A minibinder against a Streptomyces acyl carrier protein

The surface that this binder covered on a Streptomyces acyl carrier protein was mainly one face of a helix and the loop after it. Leucine and valine side chains made a nonpolar strip along the helix, while acidic residues flanked the strip and continued into the loop. The binder was a helical chain of 93 residues. All structures and binding outcomes described here were computed rather than measured.

Target sequence: MDNTYERLVDILTDKFEIPAAHIDPQATLGELELDSLSAVELFVTLQDHYDVELDDSYASPDTSLETLASLVGTQLAAVRADRQ

Starting binder sequence: NKEEDDDEEDEEEIEELEEEIEELEWELEKFEGRFNNEILRRKEKKAYSLLDLAKRLLKRLKISSKRRRKRYRIIIRIIIEKIEEIIEILDQN

A model of the two together, with the target as the first chain:
């Protein structure tokens, strides 16, 4: 789970050029000024990185980064269990 | 059955999206090297970034479940509209 959060931070700083000072686990997508297309791009980037399908329908502007990391991590665990 | 009919409509829609994306790429290429204005160059870069996102989503759409394909089609259409808006601005300058 920590690894997923660190991946989110890398994407937000590299692709979305969000200052690191604005990024912490409690920050929400809305507070970071990420619109719906940016959220889609974030999830596509995660899907490409992990080579899995991720469901982003549960993410909202009120979703914090730590909640988002948890949502992604739960989906990754489920996908890996199905592949075994 | 109904599932097979949906698959045929999906393939036709995918081909239409591919053609629209190719047309937009062709239109954007007409502006290559034309602008030295920073604002217009940023808009041009944004259009290419959106085009790249549309292509990535289309690729994911082709391997996605039926429900996800519908969602991706909607998002790709929104992206296409945004690229068209940018092209109108670039074309006026």
């Amino acid at each position: 789970m920590d690894n997923t959060y660190e991946r989110l931070v890398d994407i937000l700083t590299d692709k979305f050029e969000i200052p690191a000072a604005h990024i912490d686990p409690q920050a929400t997508l809305g507070e970071l000024e990420l619109d719906s297309l940016s959220a889609v791009e974030l999830f596509v980037t995660l899907q490409d990185h992990y080579d899995v399908e991720l469901d982003d329908s549960y993410a909202s502007p009120d979703t914090s980064l730590e909640t988002l990391a948890s949502l992604v991590g739960t989906q990754l665990a489920a996908v890996r269990a199905d592949r075994q | 059955n109904k599932e097979e009919d949906d698959d045929e409509e999906d393939e036709e829609e995918i081909e239409e999206l591919e053609e629209e994306i190719e047309e937009l790429e062709w239109e954007l290429e007409k502006f290559e090297g034309r602008f030295n204005n920073e604002i217009l160059r940023r808009k041009e870069k944004k259009a290419y970034s959106l085009l790249d996102l549309a292509k990535r989503l289309l690729k994911r759409l082709k391997i996605s479940s039926k429900r996800r394909r519908k969602r991706y089609r909607i998002i790709i259409r929104i992206i296409i509209e945004k690229i068209e808006e940018i092209i109108e601005i670039l074309d006026q300058n």

In the starting model, the binder's second and third helices lay against the target. Binder L53, L57, I75, I79 and K82 together covered target L37, V40, E41 and V44. Four binder arginines supplied salt bridges: R56 and R60 to target D48, R68 to target E53, and R71 to target D56. Every swap was made in the binder, and each mutant was built on the best design so far and compared with it.

The first mutant was Y72L, in the third helix, where the tyrosine only grazed target Q47. Predicted binding was worse than that of the starting design, which stayed in place. The mutant could not be placed on the target with confidence, a loss that so light a contact did not readily explain.

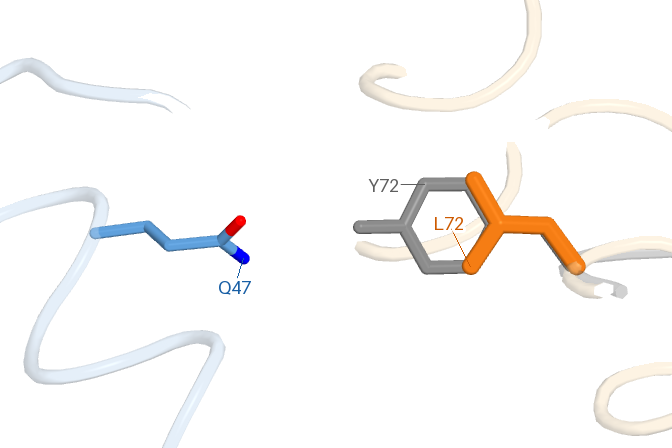
Y72L beside target Q47, with the old side chain in gray, the new one in orange and the target in blue. These views use one predicted model apiece and draw its polar contacts as dashes; some don't hold up in repeat predictions, and the text doesn't count them.

R56Q changed a second-helix arginine that lay against target V44, hydrogen-bonded to T45 and paired with D48, while sitting near the like charge of target K15. The variant was predicted to bind far worse and was dropped. It had no reliable pose. Glutamine probably gave up the salt bridge without offering enough in return.

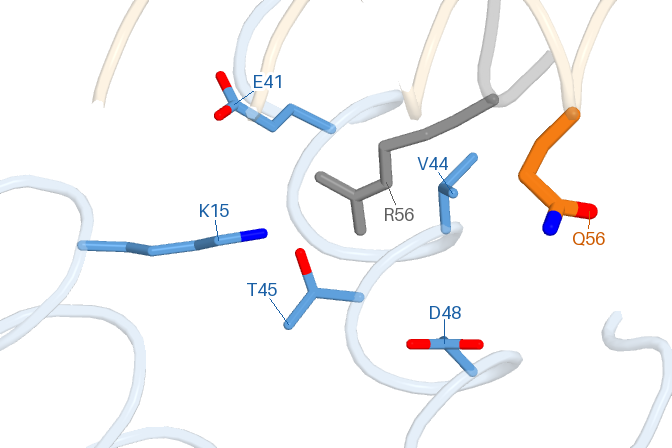
R56Q among target K15, V44, T45 and D48.

R56I+K82E replaced the same arginine along with a third-helix lysine that rested on target L37. The computed verdict was strongly detrimental, and no dependable complex emerged. Isoleucine may have fitted poorly, or the added glutamate may have been unwelcome near an acidic target, but the two effects could not be separated.

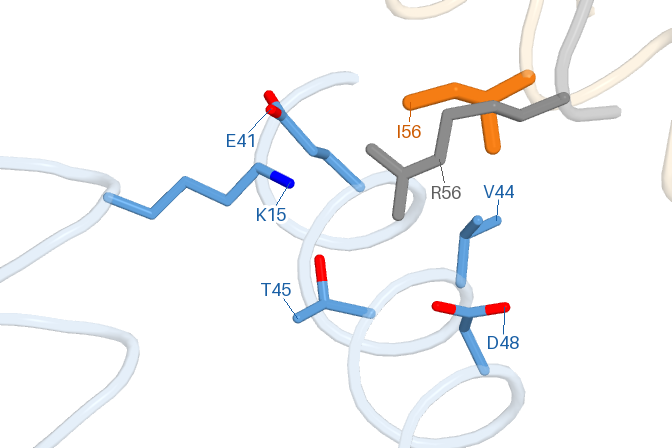
R56I with target K15, V44, T45 and D48.

R56L again exchanged the arginine that touched target V44, T45 and D48. Predicted binding was far better than that of the starting design, and this became the best design so far. The leucine lay against all three of those residues. Binder K59 now leaned on target D48 and formed a salt bridge with it, and binder R60 also packed against D48, although binder L57 lost touch with target V40. Leucine likely preserved the cover over target V44 and relieved repulsion from target K15, while the neighboring lysine took over the charge pairing.

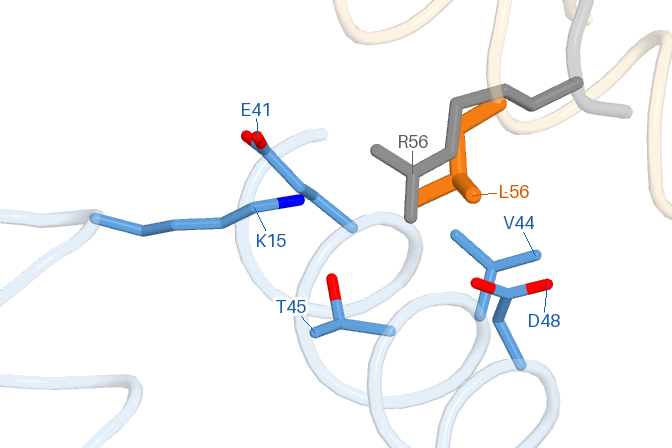
R56L among target K15, V44, T45 and D48.

With R56L carried forward, R60V+S65A altered the second helix and the following loop. Binder R60 now lay on target V44 and D48 and paired with both D48 and D51, while binder S65 made a backbone hydrogen bond with target E53. The variant was expected to bind far worse and was discarded. Its placement was uncertain. Valine cannot make the arginine's salt bridges, which seemed the likelier cause, though neither swap was tested alone.

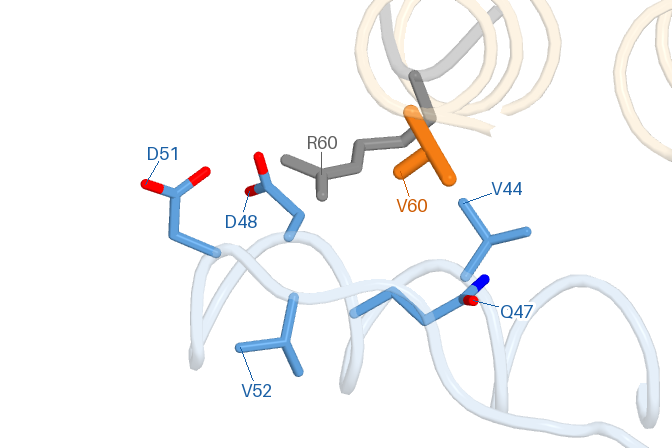
R60V facing target V44, D48 and D51.

R60K+Y72L shortened the side chain that bridged target D48 and D51 and removed the tyrosine, which in this background hydrogen-bonded to target Q47. The pair was judged highly detrimental in the prediction, with no trustworthy pose. Lysine keeps the charge but has less reach and fewer hydrogen-bond donors than arginine, and leucine has no hydroxyl, so either swap could have contributed.

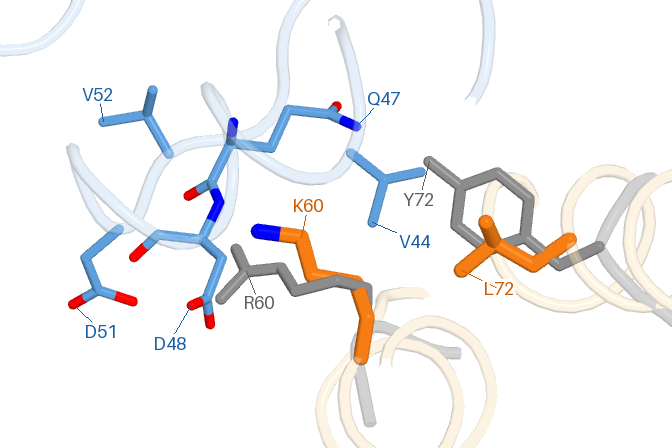
R60K+Y72L with target V44, Q47, D48 and D51.

S65K+R71F changed the loop serine bonded to target E53 and the third-helix arginine paired with target D56. Modelled binding was worse than that of the best design so far, and neither swap was kept. Binder K65 only brushed target E53, F71 found no lasting partner, and binder I75 came away from target V40. Two polar links had gone with little to replace them, which plausibly accounted for the decline.

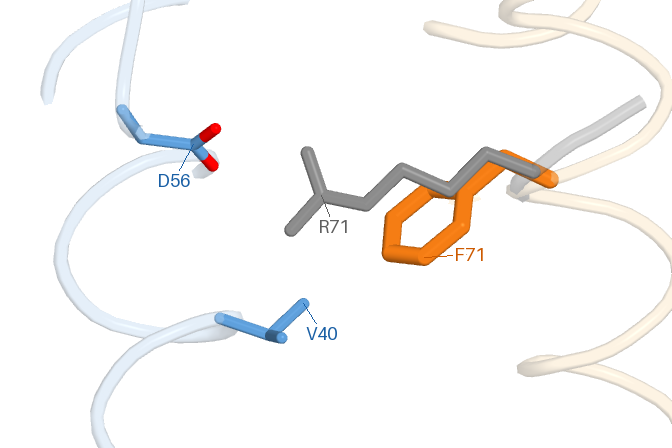
R71F with target V40 and D56.

L56V+R68K replaced the leucine over target V44, T45 and D48, together with a well-connected third-helix arginine. Binder R68 lay along target E53, formed a salt bridge with it, and hydrogen-bonded to target Q47 and the backbone of L54. The variant was predicted to bind far worse and yielded no convincing complex. Valine may have been too short to fill the leucine's place, and lysine may have been unable to serve all the arginine's partners.

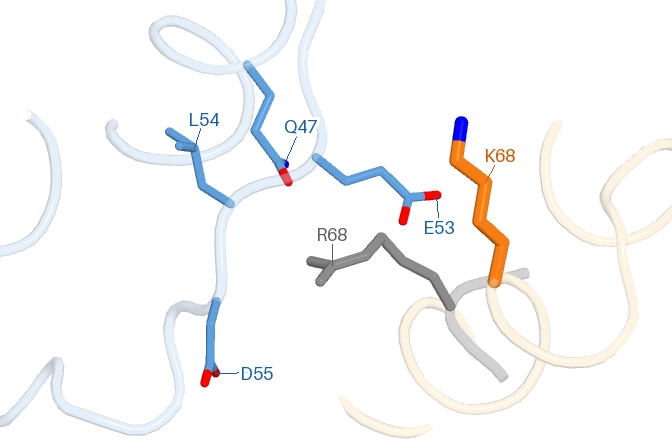
R68K beside target Q47, E53 and L54.

K59L+R68N swapped out the lysine paired with target D48 and the arginine holding target Q47, E53 and L54. The computed effect was severely detrimental, and the binder's position was left unresolved. Removing two positive charges that faced target carboxylates was a reasonable explanation, though their shares were unknown.

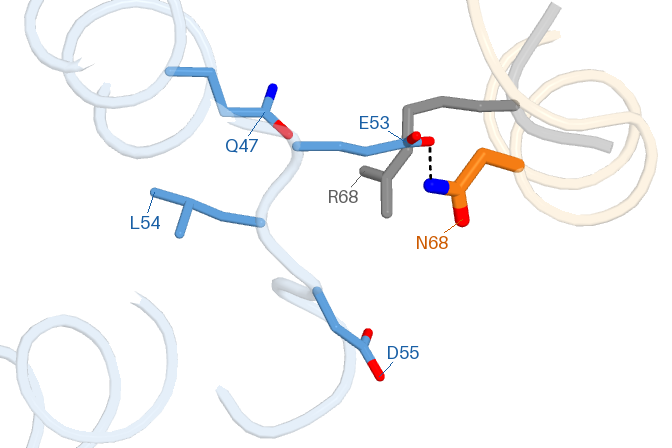
R68N with target Q47, E53 and L54.

R60K+K82Y changed the arginine paired with target D48 and D51 and the third-helix lysine resting on target L37. Predicted binding fell far below that of the best design so far, and the model offered no firm placement. Lysine may not have spanned both aspartates, or the tyrosine ring may have sat awkwardly against target L37.

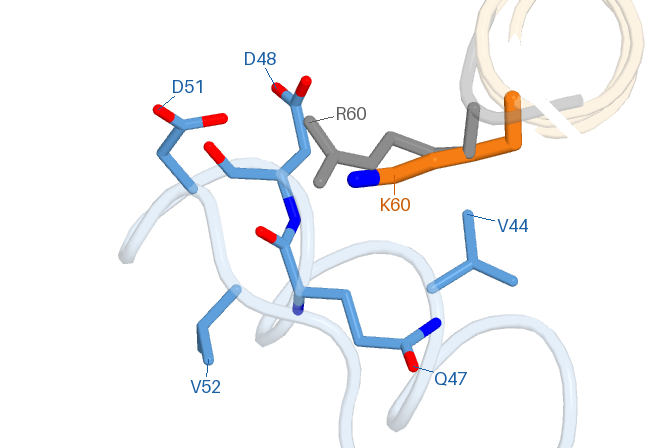
R60K facing target V44, D48 and D51.

R60K+S65K put lysines in place of the arginine at target D48 and D51 and the serine at target E53. The variant was expected to bind far worse, and there was no reliable pose to inspect. The binder had gained positive charge, so the geometry of the charged groups apparently mattered more than their sum.

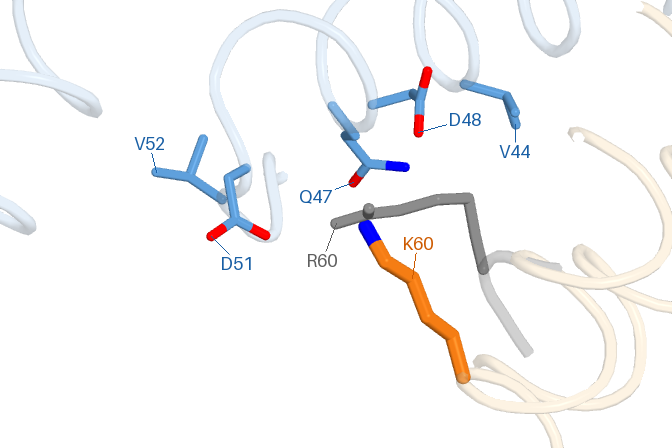
R60K near target V44, D48 and D51.

L56H put an imidazole ring where the leucine met target V44, T45 and D48. The modelled verdict was strongly detrimental, and the mutant could not be positioned with any certainty. Like glutamine earlier, histidine probably made a poor substitute because it is polar yet lacks arginine's reach and dependable charge.

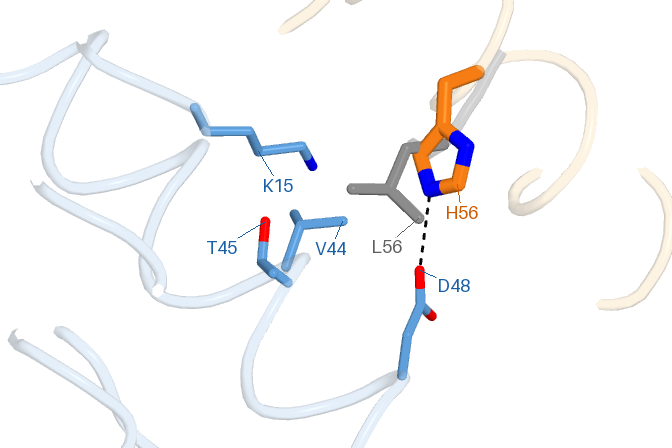
L56H among target K15, V44, T45 and D48.

I63Y enlarged a residue at the end of the second helix that only skimmed target D51 and E53. Computed binding was far worse than that of the best design so far, with no settled arrangement of the two chains. The ring may have crowded the target's loop, but the old contacts were too slight to explain the result.

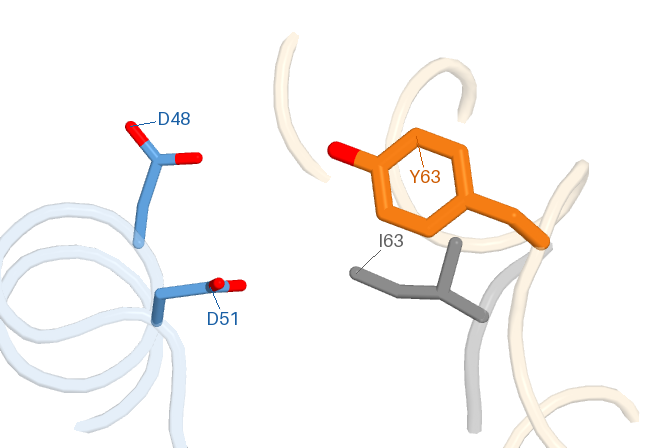
I63Y near target D48 and D51.

K46R+R60K exchanged lysine and arginine at two second-helix sites. Binder K46 had no persistent contact, whereas R60 held target V44, D48 and D51. The variant was predicted to bind far worse, and the pose was uncertain. An arginine elsewhere on the helix evidently did not make up for the one at binder position 60.

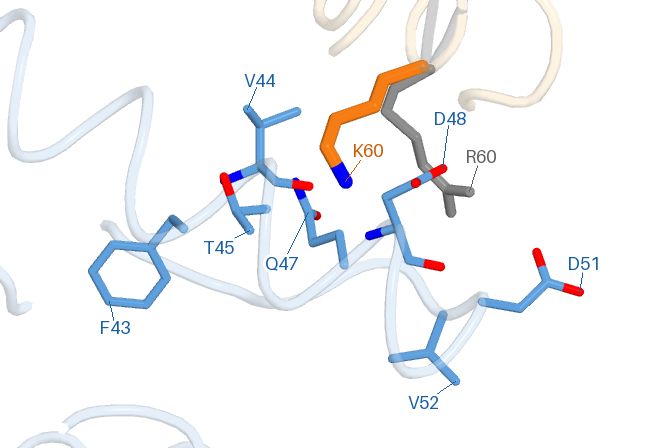
R60K, with the variant laid onto the earlier design's pose, near target V44, D48 and D51.

E4D shortened an acidic side chain in the first helix that had no regular contact with the target. The computed effect was inconsequential, and the swap was not adopted. The aspartate found no partner either, as one would expect of a conservative swap away from the interface.

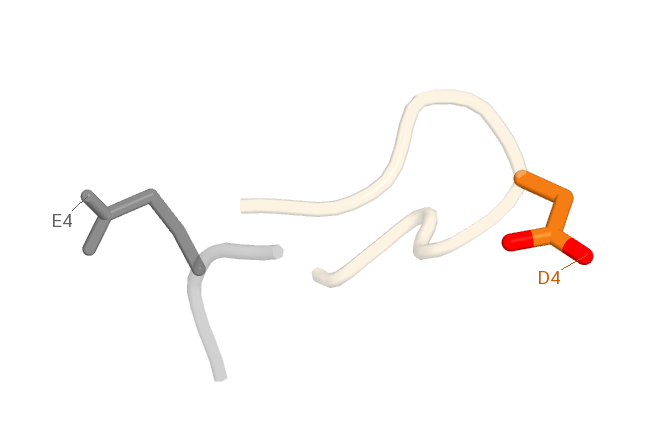
E4D, with the old binder laid onto the new pose and no target residue close enough to draw.

S49R lengthened a second-helix residue that had no stable contact with the target. Predicted binding was on par with that of the best design so far, so the serine stayed. The arginine did reach target F16 and form a salt bridge with target E41. Perhaps the cost of ordering and desolvating a long side chain cancelled what those contacts offered.

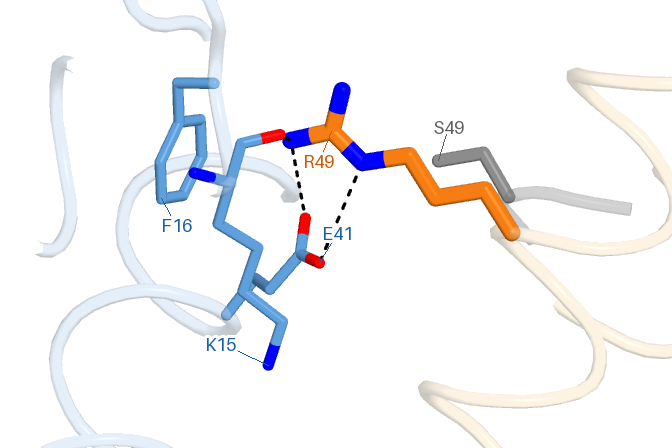
S49R with target K15, F16 and E41.

S64N+Y72L changed a loop serine that lightly touched target E53 and the tyrosine bonded to target Q47. The variant was expected to bind far worse, and no credible pose came out. Y72L had already been unfavorable alone in the starting design, which made it a suspect without clearing S64N.

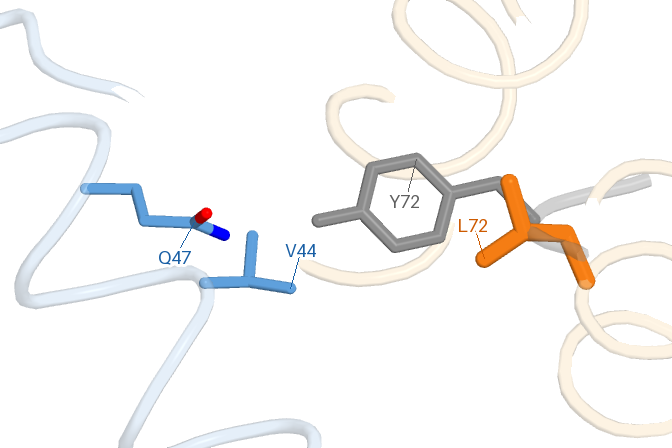
Y72L beside target V44 and Q47.

L53F+L57M replaced two leucines a turn apart on the second helix. Binder L53 rested on target L37 and E41, and binder L57 on target V44. The computed verdict was beneficial, and this mutant became the best design so far. The phenylalanine spread across target L37, V40, E41 and V44, while the methionine reached both V40 and V44. A broad ring beside a flexible chain probably covered the nonpolar strip more completely, though the credit belonged to the pair.

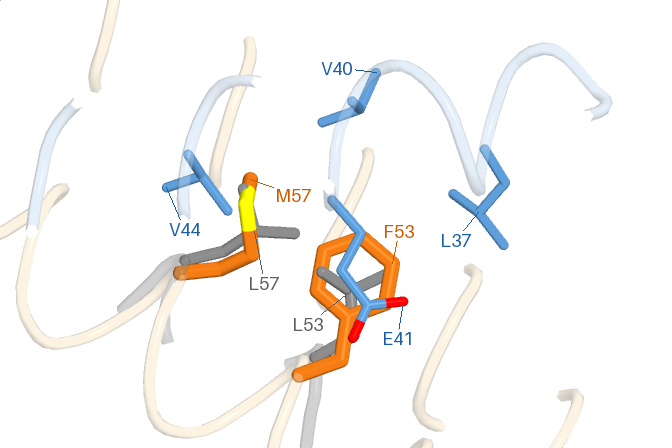
L53F+L57M over target L37, V40, E41 and V44.

On that new background, R60K+R68K changed the arginine at target V44, D48 and D51 and the one at target Q47, E53 and L54. Modelled binding was far worse than that of the best design so far, and both arginines were retained. Each lysine kept most of the old contacts, but binder K60 lost the salt bridge to target D51 and binder K68 lost the one to target E53. Binder F53 also slipped off target V44, and binder K59 no longer packed against target D48. With the charge unchanged, the likely difference was the reach and hydrogen-bonding geometry of the guanidinium groups.

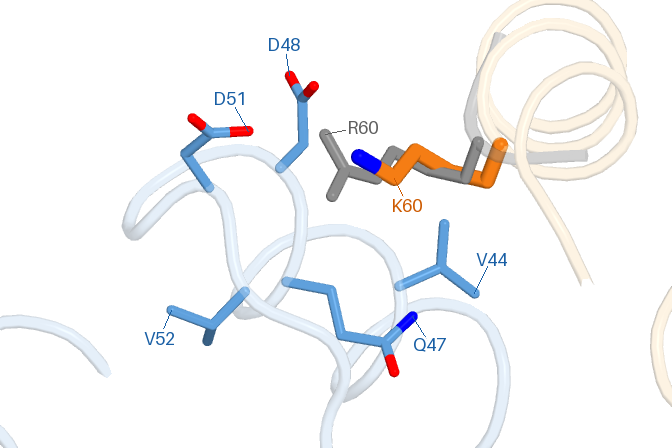
R60K among target V44, Q47, D48 and D51.

The best design overall carried L53F+R56L+L57M. It was predicted to bind far better than the starting design, and its interface was modelled with confidence.

Final binder sequence: NKEEDDDEEDEEEIEELEEEIEELEWELEKFEGRFNNEILRRKEKKAYSLLDFAKLMLKRLKISSKRRRKRYRIIIRIIIEKIEEIIEILDQN

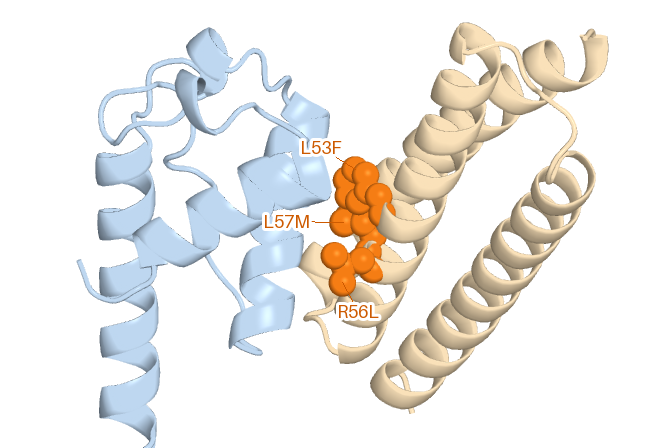
The whole final complex, with the target in pale blue, the binder in pale orange and the side chains that differ from the start as orange spheres.

The predictions favored a nonpolar center with positive charges placed precisely along its edge. At the center, binder F53, L56 and M57 covered the target helix around L37, V40 and V44, with binder I75 and K82 alongside. Binder position 56 was particular about its side chain: leucine beat arginine, glutamine and histidine fared badly, and so did the beta-branched isoleucine and valine, although those two appeared only in double mutants.

At the edge, the predictions favored arginine at binder position 60 for target D48 and D51, and at binder position 68 for target Q47, E53 and the L54 backbone. Neither was changed alone, but every mutant that replaced one, even with lysine, was predicted to bind far worse. Binder K45, K59 and R71 added salt bridges to target E17, D48 and D56 respectively, and binder Y72 and S65 hydrogen-bonded to target Q47 and E53. The models argued against shortening the arginines, trading binder Y72 for leucine or putting tyrosine at binder position 63, and they gave no reward for simply adding positive charge.